The target was an MmcQ/YjbR family DNA-binding protein from Humibacillus sp. DSM 29435.

Target sequence: MKLDQVTEHLSALEGVHQREQGGLLRWTVRGRLVARQLDDDALVIRSGFTEREALIAEHPETFTVAPRFEAHMMVVVELGSASSAAVRGALDAAWSLQTQGRA

Starting minibinder sequence: QEEEYYDELINAIEDFKEYAKEADSEKDLERLEALIDFIEEELNKMGGNVAAYRRQLARFKRRVRRLRRRIRRRQ

Backbone model:
Amino acid sequence: MKLDQVTEHLSALEGVHQREQGGLLRWTVRGRLVARQLDDDALVIRSGFTEREALIAEHPETFTVAPRFEAHMMVVVELGSASSAAVRGALDAAWSLQTQGRA
Amino acid sequence: QEEEYYDELINAIEDFKEYAKEADSEKDLERLEALIDFIEEELNKMGGNVAAYRRQLARFKRRVRRLRRRIRRRQ
């Protein structure tokens, strides 16, 4: 999956704002992070611990946890190996996580 | 809004609150401690009035101490 496809998907979600910080894109809803770039080929996506474990189990070549994110509700995504359906699903789940009663 | 410049700090605070509700294991304790360390480091980098956040961090530290005592009593 390519970054342009990620941008297109996230921009269609209600209330999502795209911003740039340090030359890398990030997306928020209601002031909460949904996803951000790590580099040209990778994202960090908001993901609850149970969902993260399921994503890694299903797609271990795509979803990982860097040690620095282990305690955070985040998952790392390698876009080059990613199924578009899996990433879109993870982005939708991230949006849902960040919009549930947090306003 | 200016809050979006603190989005990872805000997420870590909310992750702590949500996760601490059911935290009960040594792994849970390790994660909560790591979140505290992250929040403190981010507050140390900020050059503004962060007193409210530091008070919240103090509450989180007390909650972790209580959890640690509970876990140790079971061992």

Every structure and outcome here came from computation, with no experimental measurement.

## Positions 7 and 34

The first variant combined D7->S and A34->P in the binder, and the modelled interface deteriorated sharply. D7, in helix 1, had formed a salt bridge with target R26 and rested against target L33, while A34, in helix 2, had only grazed target A71. Afterwards the binder could not be placed reliably. Serine lacks the charge for that bridge and proline disrupts helices, so either could have been responsible. The starting sequence remained the working design.

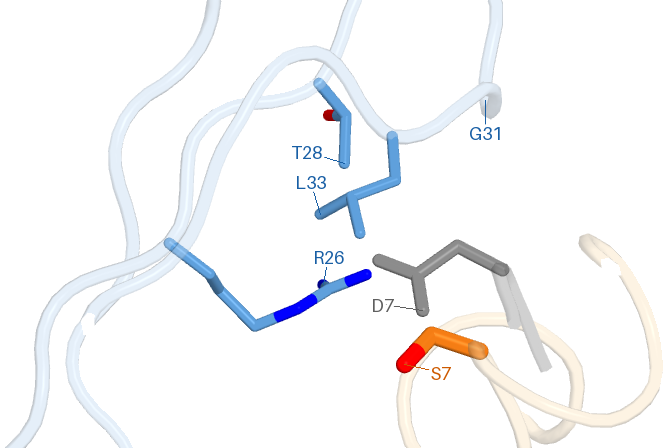
D7->S beside target R26, T28, G31 and L33, with the old side chain in gray, the new one in orange and target residues in blue. The close-ups each come from a single predicted structure, whose polar contacts are dashed; the text follows the consensus of the predictions, so the two can differ.

## Position 65

R65->A was predicted to be neutral. Neither side chain at this helix 3 position kept up any contact with the target, which probably explained the indifference. The mutation was not kept.

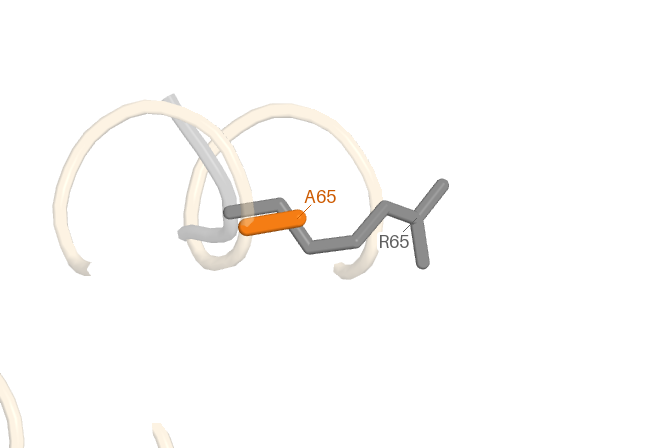
R65->A, with no target residue near enough to draw.

## Position 38

With F38->N, the design ranked far lower. The phenylalanine in helix 2 had lain against H72 in a target loop, whereas the asparagine variant had no dependable binding position. A small polar amide was probably a poor substitute for a broad ring against the histidine, and F38 stayed.

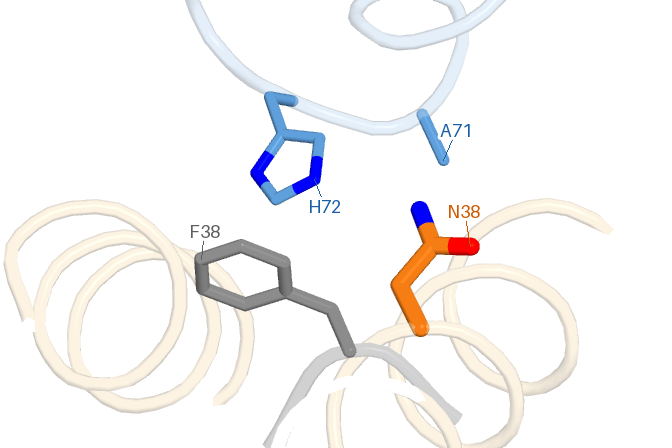
F38->N next to target A71 and H72.

## Positions 34 and 38

A34->V together with F38->Y left the ranking essentially unchanged. Valine turned a glancing contact with target A71 into real packing, and tyrosine met target H72 as phenylalanine had. Set beside the asparagine result, this suggested that an aromatic ring was what position 38 needed. Neither mutation was carried forward.

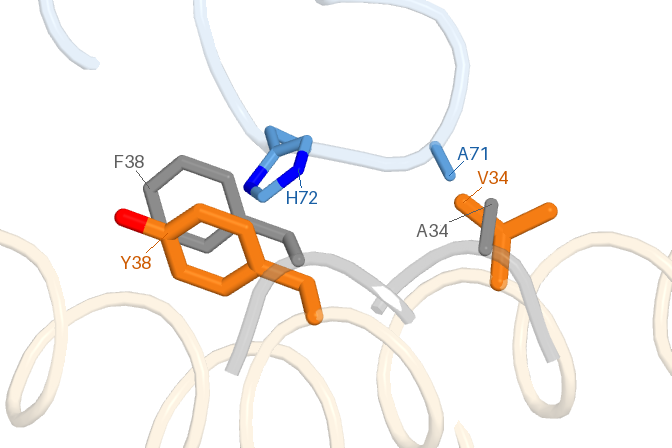
F38->Y and A34->V with target A71 and H72.

## Position 35

L35->W was predicted to be strongly deleterious. The leucine, in helix 2, had nestled against target A71 and H72, and with tryptophan no convincing complex emerged. The much larger, rigid ring probably did not fit so close to the target loop. Leucine was retained.

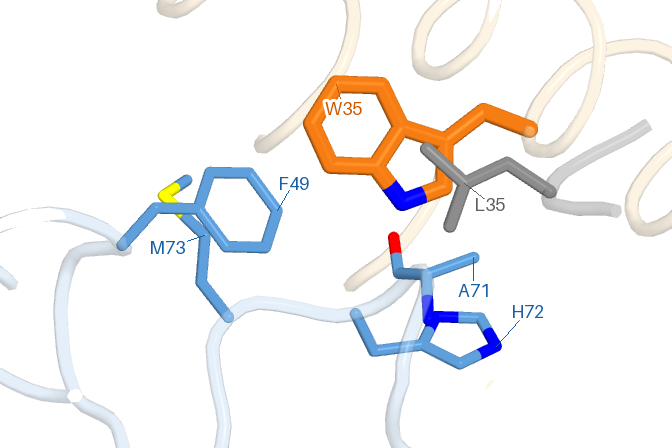
L35->W among target F49, A71, H72 and M73.

## Position 18

E18->F made the modelled interaction stronger. The glutamate in helix 1 had had no lasting partner, but phenylalanine reached target M73, L97 and R102. Methionine and leucine offer nonpolar surface, and arginine can lie along an aromatic ring, so the gain probably came from covering this patch. The variant became the working design.

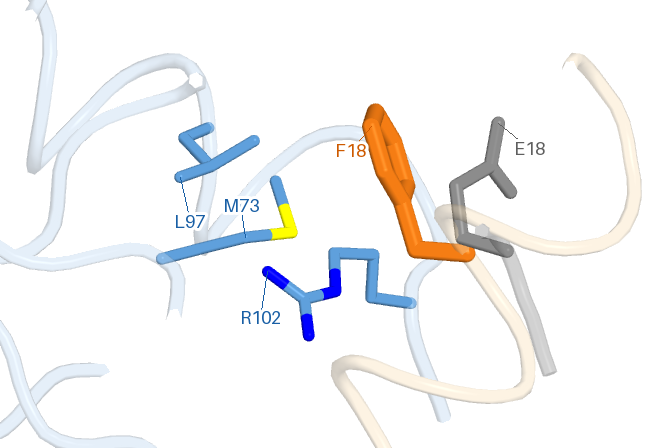
E18->F with target M73, L97 and R102.

## Positions 12 and 15

A variant carrying A12->K and D15->N was far inferior by the score, and its placement on the target was uncertain. Within helix 1, A12 had just brushed target H72, whereas D15 had made a salt bridge with target R46, hydrogen-bonded to the backbone of target M73 and packed against that residue. Losing the charge was a plausible cause, although lysine could also have crowded the interface. Both mutations were discarded.

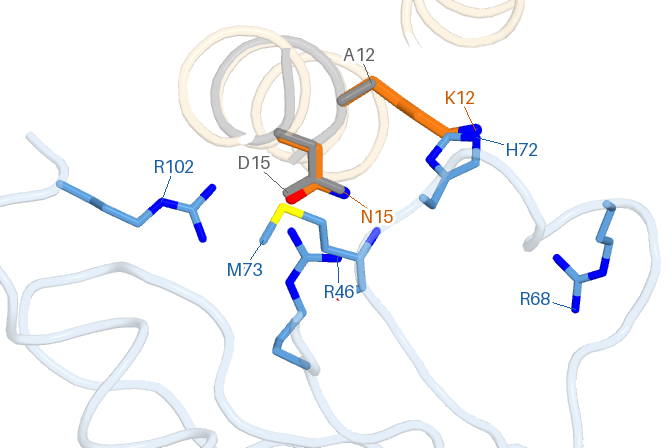
D15->N and A12->K, laid onto the earlier design's pose, with target R46, R68, H72, M73 and R102.

## Position 4

After E4->Y, the modelled interface improved, and the mutation joined the working design. In the loop at the binder's N terminus, glutamate had skimmed target Q21, and tyrosine only skimmed target F69. The binder also shifted, and its F18 lost contact with target R102. These contacts did not explain the gain.

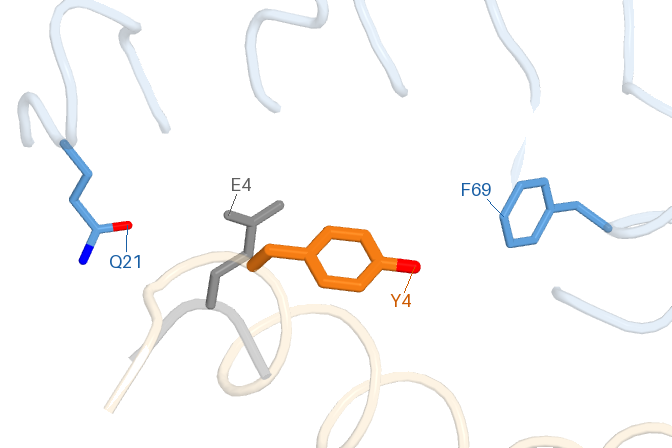
E4->Y with target Q21 and F69.

## Position 4 again

Y4->Q proved neutral in the prediction. The faint contact with target F69 disappeared, the binder shifted again, and its F18 regained target R102. Since glutamine did about as well as tyrosine, the earlier benefit may have come from removing the negative charge rather than adding a ring. The working design kept Y4.

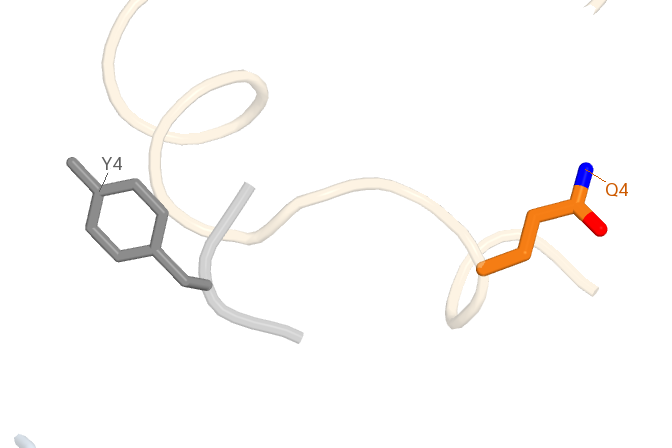
Y4->Q, with the old binder laid onto the new pose and no target residue close enough to show.

## Positions 18 and 31

Pairing F18->H with R31->H sent the design far down the ranking. F18 had covered target M73 and L97. R31, in helix 2, had packed against target F49 and A71 and formed a salt bridge with target E70, despite the nearby positive charge of target R52. The variant had no reliable docking arrangement and was dropped. Histidine is more polar than phenylalanine, and shorter than arginine and usually uncharged, so both sites may have suffered.

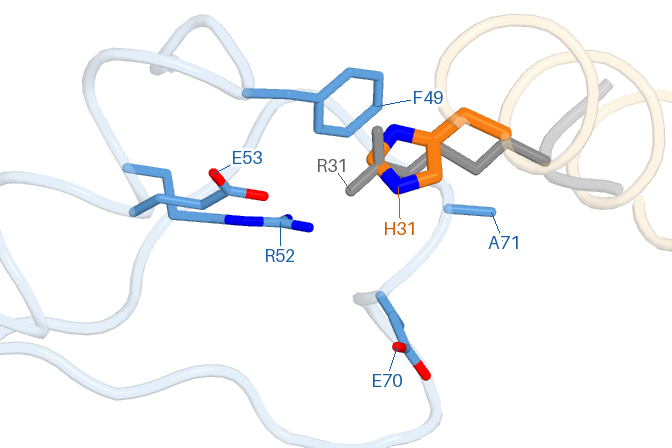
R31->H with target F49, R52, E53, E70 and A71.

## Positions 15 and 18

The modelled interface deteriorated severely with D15->F and F18->Q, and the binder's position again became uncertain. Phenylalanine could not reproduce the bonds D15 had made to target R46 and the M73 backbone, and glutamine offered less nonpolar surface to target M73 and L97. The complex had been well defined with glutamate at 18, which cast suspicion on position 15 without isolating it. Neither mutation was kept.

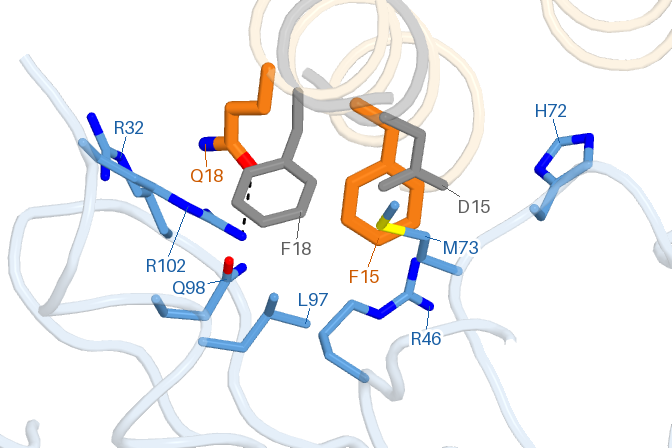
D15->F and F18->Q amid target R32, R46, H72, M73, L97, Q98 and R102.

## Positions 21 and 38

K21->E with F38->Y was predicted to be deleterious and was set aside. A slight contact between K21, in helix 1, and target G101 vanished, while Y38 still packed against target H72. As the binder shifted, its E3 gained a salt bridge with target R19, and its Y4 met target Q21 and hydrogen-bonded to target R36, but F18 left target L97. Tyrosine had been tolerated alongside V34, so the charge reversal was the likelier, though unproven, cause.

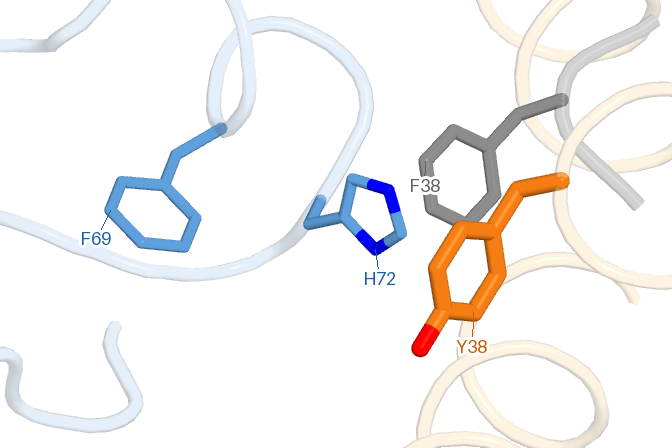
F38->Y beside target F69 and H72.

## Positions 8 and 22

The variant with E8->D and E22->T ranked higher and became the working design. Both positions lay in helix 1. Aspartate preserved the salt bridge with target R36, while neither residue at 22 engaged the target consistently. Elsewhere, binder F38 gained packing against target F69. The shorter acid may have allowed a closer fit, but the two mutations were not tested separately.

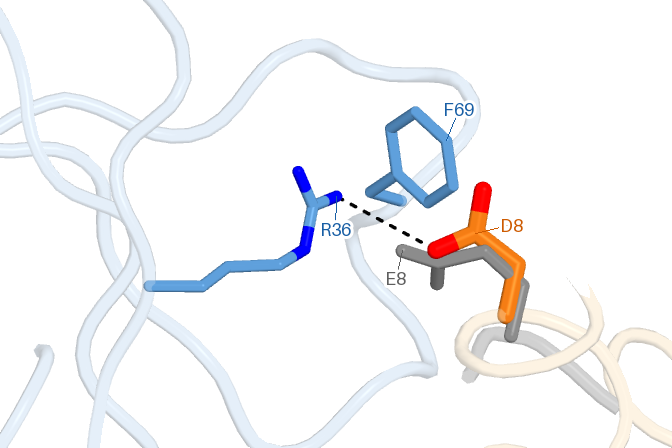
E8->D with target R36 and F69.

## Positions 3 and 19

E3->V and Y19->N together were superior by the score, and both entered the working design. In the N-terminal loop, valine gave up the hydrogen bond E3 had made with target Q21. In helix 1, the packing of Y19 against target F49 gave way to light contacts between asparagine and target F49 and M73. These losses offered no clear explanation for the gain, and neither mutation could be credited alone.

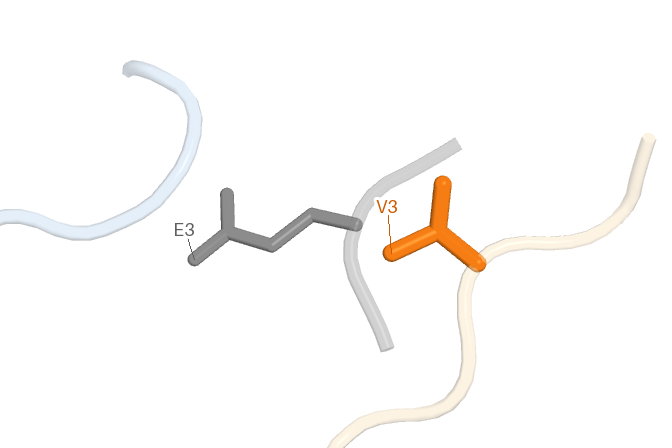
E3->V, with the old binder laid onto the new pose and no target residue within drawing range.

## Positions 18 and 35

With F18->Y and L35->R, the modelled interaction became much weaker, and the binder adopted a different pose. F18 had contacted target M73, L97 and R102, but Y18 lay against target R68. L35 had contacted target A71 and H72, but R35 hydrogen-bonded to the backbone of target L38. Added polarity at either nonpolar contact could have displaced the binder. The pair was rejected.

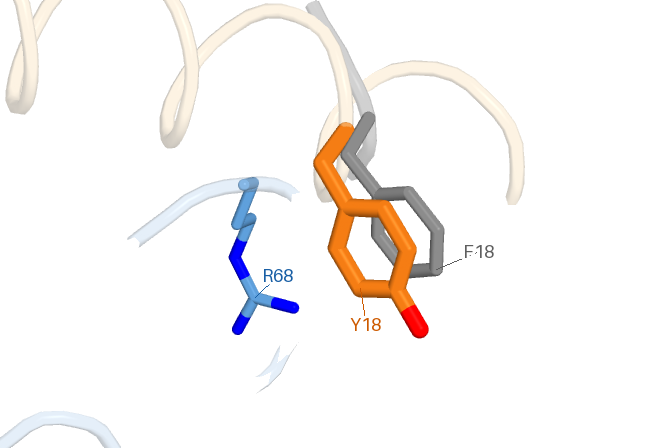
F18->Y near target R68, with the old binder laid onto the new pose.

## Position 11

N11->Q ranked lower, so asparagine stayed. Both amides packed against target L33 and R46 from helix 1, and binder F38 even gained a contact with target R68. The longer side chain may have fitted less comfortably, though the contacts did not show why.

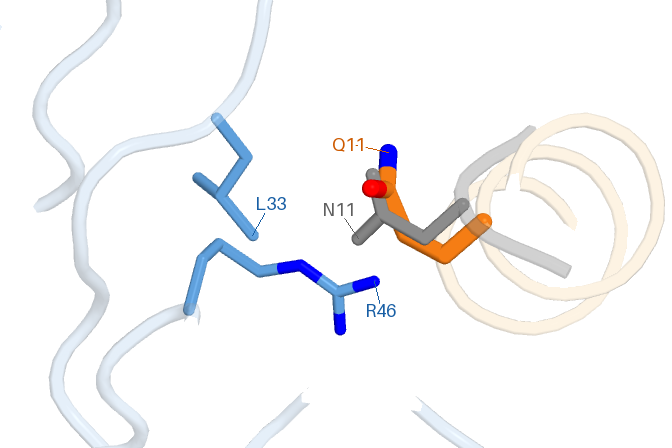
N11->Q with target L33 and R46.

## What the predictions favored

The best design overall carried E3->V, E4->Y, E8->D, E18->F, Y19->N and E22->T. It ranked far above the start, with a confidently predicted interface.

Final sequence: QEVYYYDDLINAIEDFKFNAKTADSEKDLERLEALIDFIEEELNKMGGNVAAYRRQLARFKRRVRRLRRRIRRRQ

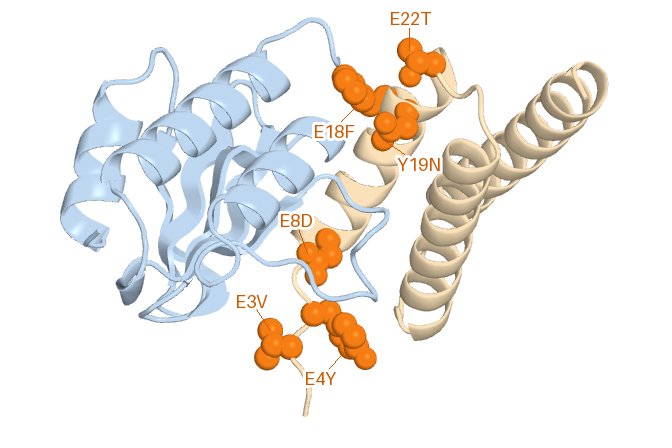
The whole final complex, with the target in pale blue, the binder in pale orange and side chains that differ from the start as orange spheres.

On binder helix 1, the predictions favored acids facing the target's arginines: D7 with R26, D8 with R36, and D15 with R46 and R102. D15 also held the backbone of target M73, and binder E14 made a backbone hydrogen bond with target R102. Position 11 preferred the shorter amide, and position 18 gained from a phenylalanine against target M73, L97 and R102.

On helix 2, the favored arrangement embraced the target's loop from F69 to H72. The basic K27 and R31 paired with target E70, a leucine at 35 fitted against target A71 and H72, and an aromatic ring at 38 covered target F69 and H72.

The predictions argued most directly against tryptophan at 35, asparagine at 38 and glutamine at 11. On the less certain evidence of paired mutations, they also discouraged removing the charges at 7, 15 or 31, reversing the charge at 21, placing proline at 34, and making positions 18 or 35 more polar.